# Substitutions in an antibody Fv against a DUF2835 protein

The target, a DUF2835 domain-containing protein from Chromatiaceae: MNTFFFSLKIHQDAFQAYYTGQARRVSVVAENGKRLELPAHVFRPFVNHQGVTGRFKVTIDDQYRLIQLERV

The starting antibody Fv: VH: QVQLVESGGGLVQPGGSLRLSCAASGFTFSTYRMSWVRQAPGKGLEWVSAIGAYFPETYYADSVKGRFTISRDNSKNTLYLQMNSLRAEDTAVYYCARLNVDDSGDLYLGVWGQGTLVTVSS VL: QSALTQPASVSGSPGQSITISCTGTSSDAGGLAYLSWYQQHPGKAPKLMIYGVSNRPSGVSNRFSGSKSGNTASLTISGLQAGDEADYYCSSFNLKAQKWVFGTGTKVEIK

A model of the two together, with the target as the first chain:
Amino acid sequence: MNTFFFSLKIHQDAFQAYYTGQARRVSVVAENGKRLELPAHVFRPFVNHQGVTGRFKVTIDDQYRLIQLERV
Amino acid sequence: QVQLVESGGGLVQPGGSLRLSCAASGFTFSTYRMSWVRQAPGKGLEWVSAIGAYFPETYYADSVKGRFTISRDNSKNTLYLQMNSLRAEDTAVYYCARLNVDDSGDLYLGVWGQGTLVTVSS
Amino acid sequence: QSALTQPASVSGSPGQSITISCTGTSSDAGGLAYLSWYQQHPGKAPKLMIYGVSNRPSGVSNRFSGSKSGNTASLTISGLQAGDEADYYCSSFNLKAQKWVFGTGTKVEIK
Repeated sequence: MNTFFFSLKIHQDAFQAYYTGQARRVSVVAENGKRLELPAHVFRPFVNHQGVTGRFKVTIDDQYRLIQLERV
Repeated sequence: QVQLVESGGGLVQPGGSLRLSCAASGFTFSTYRMSWVRQAPGKGLEWVSAIGAYFPETYYADSVKGRFTISRDNSKNTLYLQMNSLRAEDTAVYYCARLNVDDSGDLYLGVWGQGTLVTVSS
Repeated sequence: QSALTQPASVSGSPGQSITISCTGTSSDAGGLAYLSWYQQHPGKAPKLMIYGVSNRPSGVSNRFSGSKSGNTASLTISGLQAGDEADYYCSSFNLKAQKWVFGTGTKVEIK
């Protein structure tokens, strides 16, 4: 599996704009410089009154199947 | 504390049905792939089924496919195994287990419940 | 074809080192991919001892070590103690099938 770390800060208002569909994606740049795109809905468990903030670890396979996303 | 607790085991006749539950606490249940693993008395571990966290994906061992259904309710932090058309060879302790991934991308079953016994006997 | 092959039992004396083998088939995709080892005492849930062939999780004694060569993985227990008497299982994850496979299990006995 491939593991990447990234930081994210999306304000509550901006994140609500992603709720219009599963097609909406969040673009991030990992700490190793790799660009990743993730479906916005995978961040839903981490949403609070400040939006989505923190450092995340994401694990994907070679076919970009999302295995796990954690706030670290 | 990260914890998994199985329940719902018991004695059932061949052809019967049983629903197992696994209550999760101490972690964000909705973000983890979960598995069922069973162990017949005096025998080894056998992986049974898994359910993904992010998309509707389920996987089954050939021995249970078509008879067992794995599901989850993230609002209740609970994993389920619906077992239908039970056979004597399904007699086992059933464990739920959480997939863990380390920072290097290695996979393992890092958290286990205590197990619940299912006995299929006439 | 699914189970990984382990010896049924291995025995040793207190303080001795023992090694448990775990063999996949040459036809297995991934060749013991995501190799881990679990300890199980009677009546208890399995406990992770080694993951990623040789990594110890926090709280596992450095008396436990893992290695792999070809289609054979090994768990070594040095300084054998009474508390090490248990069943041990290797496991591998088949990425294509998205399924775990366990070894046949090894009972460690201390004489």

The site spans target strands (T3, F5, K57, T59, I67 to E70), a helical patch (V42, P45, F46) and loops (M1, R65, L66). Antibody residues are marked HC (heavy chain) or LC (light chain) and numbered sequentially along each chain; unmarked residues are the target's.

All structures and binding effects here are computed, not measured. Each candidate is built from, and compared with, the baseline: the best design so far.

## 1. HC Y32F/D106N

In CDR-H1, HC Y32 touches Q68 and hydrogen-bonds to E70, while HC D106 in CDR-H3 has no steady contact. What does HC Y32F/D106N do?

Predicted binding is essentially unchanged, and the baseline stays. HC F32 rests against Q68 and E70, HC N106 makes no steady contact, and LC Q98 loses its hydrogen bond to R65. The tyrosine hydroxyl appears dispensable.

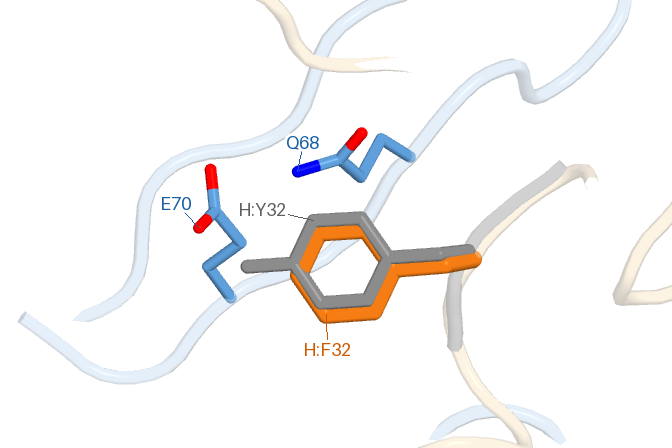
HC Y32F beside Q68 and E70, with the old side chain gray, the new one orange and target residues blue. The close-ups each come from a single predicted structure, whose polar contacts are dashed; the text follows the consensus of the predictions, so the two can differ.

## 2. HC G105P and LC L95F

The HC G105 backbone hydrogen-bonds to T3, and LC L95 in CDR-L3 touches M1. How does HC G105P with LC L95F fare?

Predicted affinity decreases, and no reliable pose emerges. Proline restricts the backbone and lacks an amide hydrogen, while phenylalanine may crowd M1; either could be responsible.

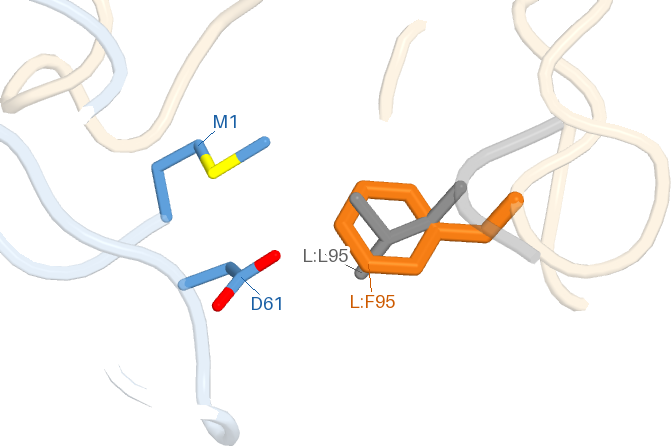
LC L95F near M1 and D61, overlaid on the baseline pose.

## 3. HC L99A/D103K

Within CDR-H3, HC L99 grazes I67 and Q68, and HC D103 touches F5 and forms a salt bridge with K57. What follows from HC L99A/D103K?

The candidate underperforms in silico, with its placement uncertain. Lysine would probably repel K57, and alanine may leave a gap.

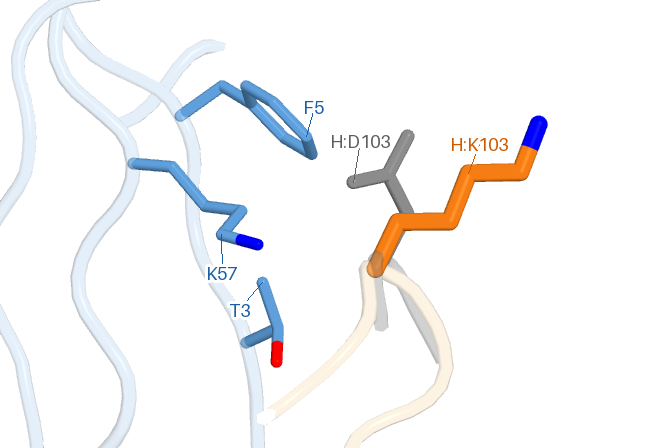
HC D103K with T3, F5 and K57.

## 4. HC R33Y/Y54T

HC R33 skims R65 and I67. HC Y54 in CDR-H2 contacts V42, L66, Q68 and L69, and hydrogen-bonds to the L69 backbone. What about HC R33Y/Y54T?

Predicted binding is weaker, without a dependable pose. Threonine probably cannot cover the ring's broad footprint, though HC Y33 may also fit poorly.

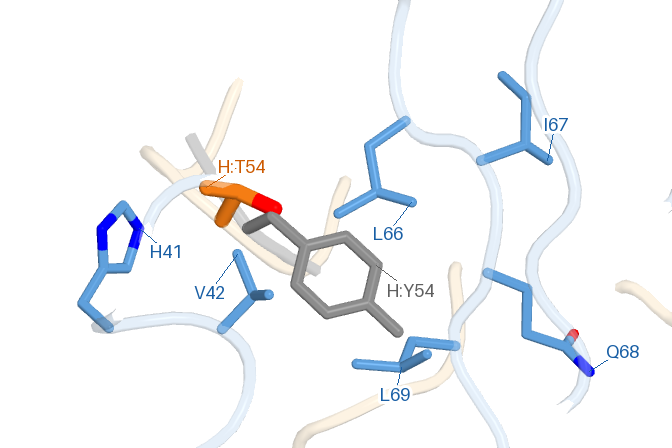
HC Y54T near H41, V42 and L66 to L69, overlaid on the baseline pose.

## 5. HC S30L/L99F

HC S30 brushes P45, and HC L99 lies at the edge of I67 and Q68. How does HC S30L/L99F compare?

It underperforms in silico. Both side chains grow, so crowding is plausible, but the model is too uncertain to show it.

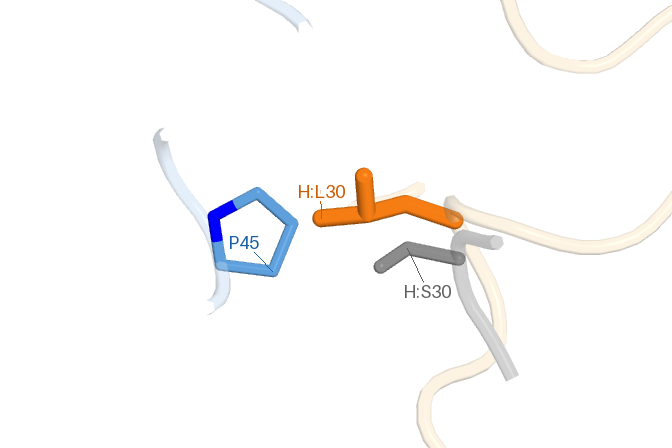
HC S30L beside P45.

## 6. HC T31E/V101N

HC T31 rests on P45 and F46. HC V101 touches T59 and Q68, and its backbone hydrogen-bonds to K57. What happens with HC T31E/V101N?

Predicted affinity decreases, and the docking is unresolved. Glutamate likely suits the nonpolar helical patch poorly, and asparagine gives up valine's hydrophobic surface.

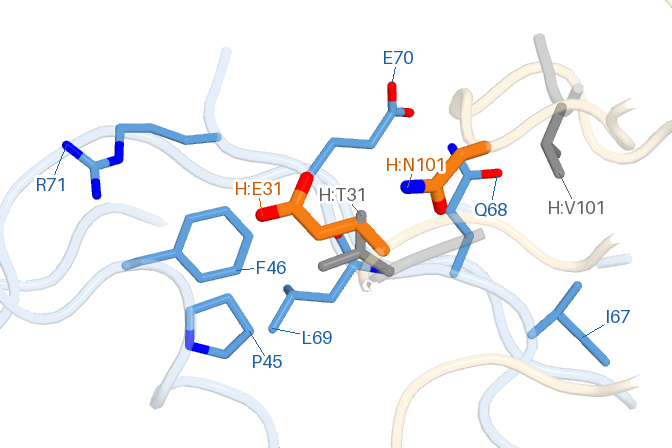
HC T31E/V101N near P45, F46 and I67 to R71, overlaid on the baseline pose.

## 7. HC S30P/Y32F/E57R

HC S30 grazes P45, HC Y32 meets Q68 and E70, and HC E57 in CDR-H2 brushes R65. What does HC S30P/Y32F/E57R bring?

Predicted binding is stronger, making this the baseline. HC P30 settles against P45, HC F32 against Q68 and E70, and HC T28 against F46. HC T31 gains a hydrogen bond to the L69 backbone, and the HC R33 backbone gains one to Q68. HC Y54 and LC Q98 lose their hydrogen bonds, and HC V101 leaves Q68.

A better-seated CDR-H1 may explain the gain, although no substitution is isolated. HC R57 sits near the like-charged R65, which offers no obvious benefit.

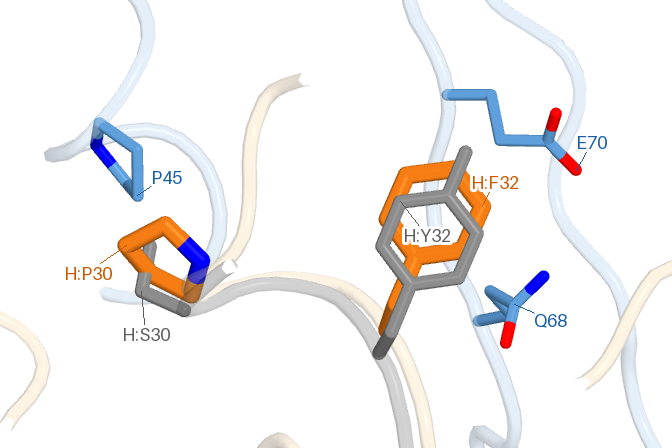
HC S30P/Y32F with P45, Q68 and E70.

## 8. HC T28L/F32Y

HC T28 touches F46, and HC F32 lies against Q68 and E70. Where does HC T28L/F32Y lead?

Predicted affinity decreases. HC L28 reaches P45 and F46, HC Y32 bonds to E70, and several starting contacts return. However, HC P30 leaves P45, and the new bonds from HC T31 and HC R33 disappear. The loop's overall seating seems to matter more than the restored hydroxyl.

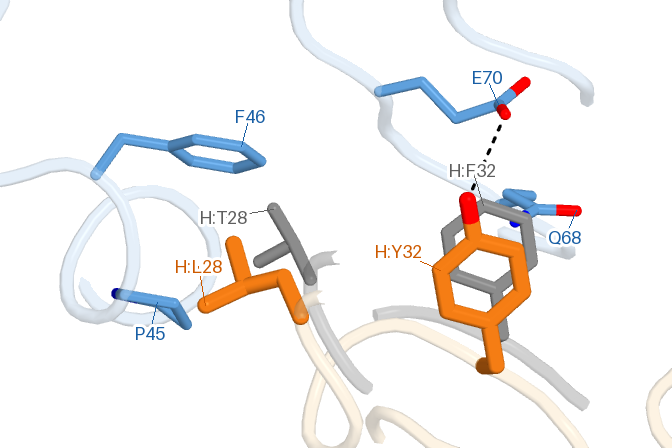
HC T28L/F32Y with P45, F46, Q68 and E70.

## 9. HC S104N/G105Y

HC S104 skims M1 and T3, and HC G105 now shares a backbone hydrogen bond with M1. What is the effect of HC S104N/G105Y?

Predicted binding is much weaker, with no trustworthy pose. This close approach to the target's N-terminus may require glycine's small size or flexibility.

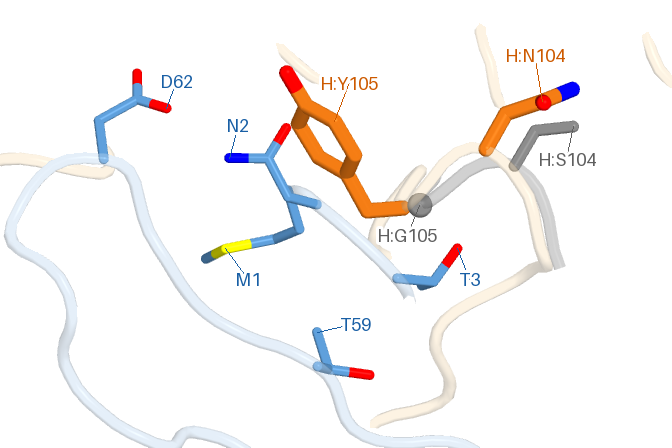
HC S104N/G105Y near M1, N2 and T3, overlaid on the baseline pose.

## 10. HC F32N/R57Y/D103Q

HC F32 contacts Q68 and E70, HC R57 neighbors R65, and HC D103 engages T3, F5 and K57. How does HC F32N/R57Y/D103Q perform?

It underperforms badly in silico and cannot be placed reliably. Losing both an aromatic contact and the salt bridge probably outweighs any relief of repulsion at R65.

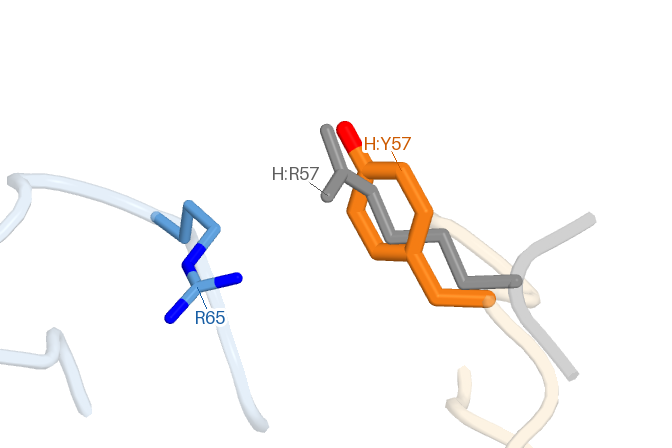
HC R57Y beside R65, overlaid on the baseline pose.

## 11. HC R33V/L107P

HC R33 bonds to Q68 through its backbone, and HC L107 in CDR-H3 touches M1. What comes of HC R33V/L107P?

Predicted affinity increases, and the candidate becomes the baseline. HC V33 keeps the backbone bond and adds contact with I67. HC P107 has no steady contact here, but LC F93 now meets M1. A compact hydrophobic residue plausibly suits I67, though proline may also help by shaping CDR-H3.

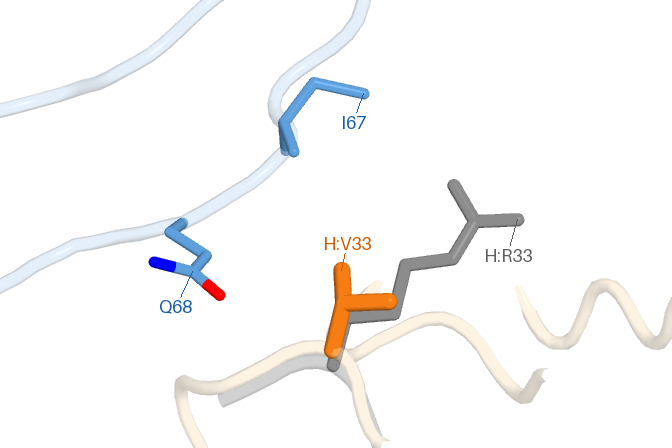
HC R33V with I67 and Q68.

## 12. HC T31V/R57Q

HC T31 touches P45, F46 and L69 and hydrogen-bonds to the L69 backbone; HC R57 leans on R65. What does HC T31V/R57Q change?

Predicted binding is weaker. HC V31 keeps the nonpolar contacts but loses the hydrogen bond, and HC Q57 only grazes R65. Valine resembles threonine in shape, which points to the missing hydroxyl, although lost arginine contact may contribute.

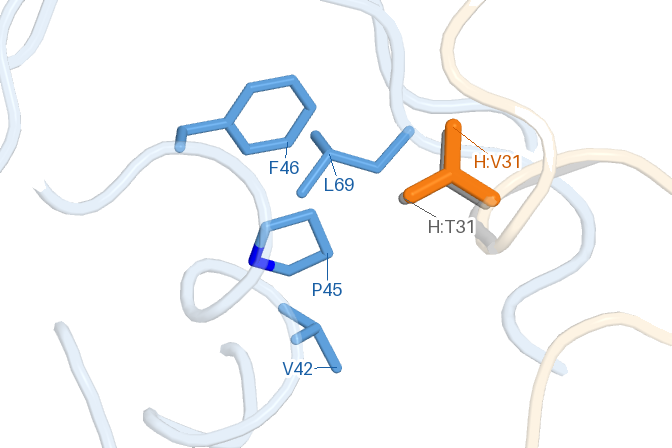
HC T31V among V42, P45, F46 and L69.

## 13. HC A53I and LC A29V

HC A53 in CDR-H2 just reaches I67, while LC A29 in CDR-L1 has no steady contact. How does HC A53I with LC A29V compare?

This candidate outperforms in silico and is carried forward. HC I53 nestles against L66, I67 and Q68, while LC V29 remains off the interface. HC Y54 trades V42 and L66 for P39 and H41, and HC T31 leaves P45. Filling space beside the hydrophobic L66 and I67 is the likeliest explanation.

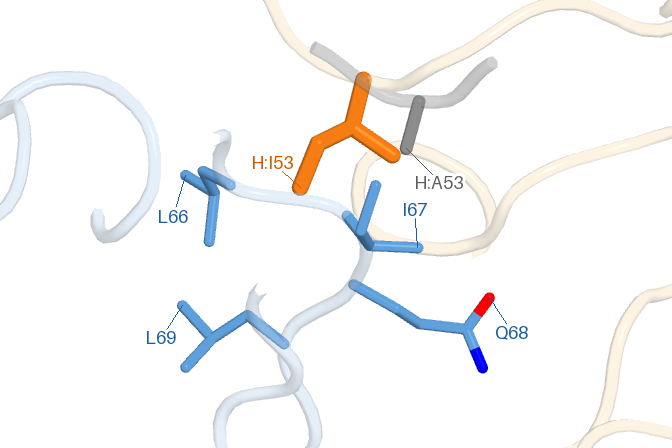
HC A53I alongside L66 to L69.

## 14. HC G52A and LC L95G

HC G52 in CDR-H2 has no steady contact, and LC L95 touches M1 and D62. What results from HC G52A with LC L95G?

Predicted binding is stronger, so the baseline takes both substitutions. HC A52 makes no steady contact and LC G95 only brushes D61 and R65, but the LC K96 backbone gains a hydrogen bond to R65. Removing leucine may let CDR-L3 settle differently; an indirect effect of alanine is also possible.

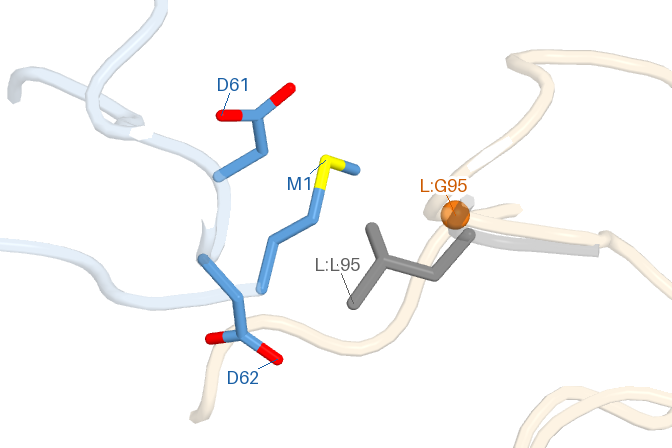
LC L95G near M1, D61 and D62.

## 15. HC V101L/G105S

HC V101 touches T59, and its backbone bonds to K57; the HC G105 backbone pairs with that of M1. What does HC V101L/G105S do?

Predicted affinity decreases sharply, leaving no credible pose. Even modest additions may disturb these backbone bonds, though the two effects cannot be separated.

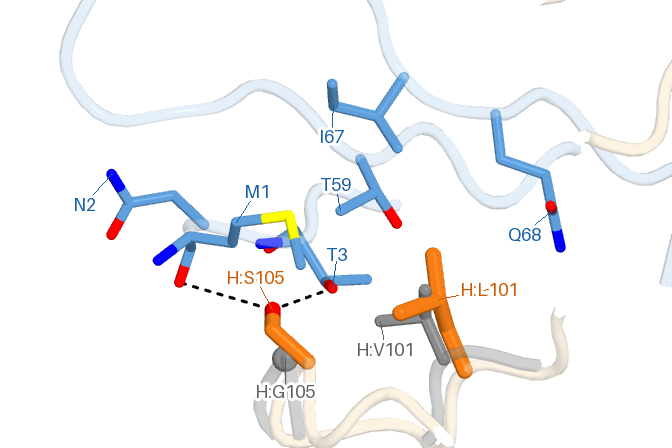
HC V101L/G105S with M1, T3, T59, I67 and Q68.

## 16. HC P56N and LC G31A

Neither HC P56 in CDR-H2 nor LC G31 in CDR-L1 contacts the target steadily. What happens with HC P56N and LC G31A?

Predicted affinity holds about level, and the baseline stays. Both new residues also lack steady contacts, which probably explains the tolerance.

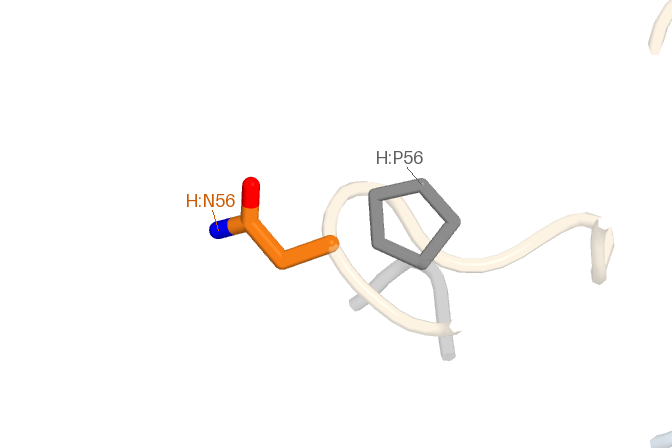
HC P56N, with no target residue close enough to draw.

## 17. HC I53Q/P107I

HC I53 lies against L66, I67 and Q68, and HC P107 now touches M1. How does HC I53Q/P107I fare?

Predicted binding is far weaker. HC I107 still touches M1, but HC Q53 has no steady contact. HC T31 loses a backbone bond with L69, and LC K96 its bond to R65. HC T31 regains P45, and HC Y54 swaps H41 for L66. The lost isoleucine contacts probably matter most, consistent with candidate 13.

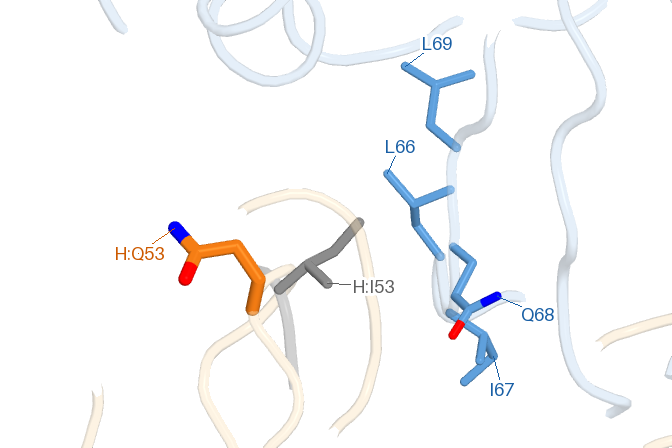
HC I53Q alongside L66 to L69.

## 18. HC L99I and LC Y34M

HC L99 now touches Q68 and bonds to it through its backbone. LC Y34 in CDR-L1 hydrogen-bonds to the M1 backbone. What follows from HC L99I with LC Y34M?

The candidate underperforms by a wide margin in silico, and its pose is uncertain. Methionine lacks tyrosine's hydroxyl, and isoleucine's branch near the backbone may disturb the fit at Q68.

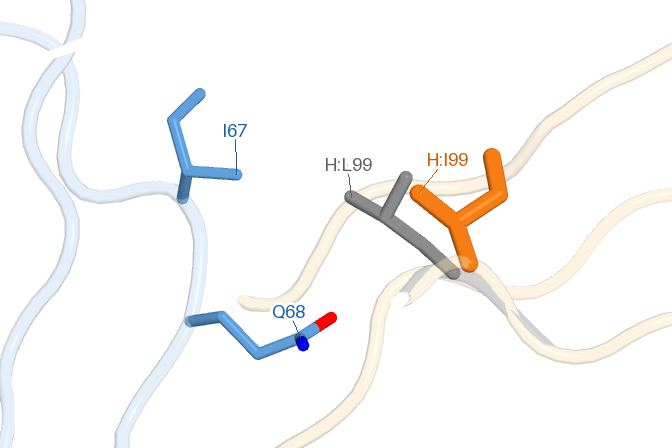
HC L99I near I67 and Q68, overlaid on the baseline pose.

## The resulting design and what the target wants

Candidate 14 is best overall, with a confidently modelled interface and far stronger predicted binding than the start. It carries HC S30P/Y32F/R33V/G52A/A53I/E57R/L107P and LC A29V/L95G.

Its sequence: VH: QVQLVESGGGLVQPGGSLRLSCAASGFTFPTFVMSWVRQAPGKGLEWVSAIAIYFPRTYYADSVKGRFTISRDNSKNTLYLQMNSLRAEDTAVYYCARLNVDDSGDPYLGVWGQGTLVTVSS VL: QSALTQPASVSGSPGQSITISCTGTSSDVGGLAYLSWYQQHPGKAPKLMIYGVSNRPSGVSNRFSGSKSGNTASLTISGLQAGDEADYYCSSFNGKAQKWVFGTGTKVEIK

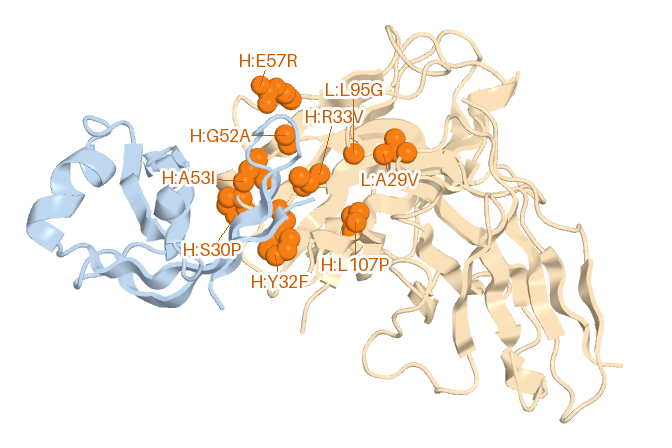
The final complex, with the target pale blue, the binder pale orange and side chains that differ from the start as orange spheres.

The predictions favor close contact along target L66 to E70: hydrophobic HC V33 and HC I53 by I67, HC L99 at Q68, aromatic HC F32 over Q68 and E70, and the HC T31 hydroxyl at the L69 backbone. HC P30 and HC Y54 cover P45 and P39/H41, respectively.

Elsewhere, they favor acidic HC D103 opposite K57, compact HC V101 against T59, HC G105 and LC Y34 bonding to the M1 backbone, and little bulk at LC position 95.

They disfavor polar replacements at HC positions 53 and 101, losing the HC T31 hydroxyl or HC D103 charge, and replacing HC L99 or HC G105. Because every candidate combines substitutions, these position-by-position preferences remain inferences.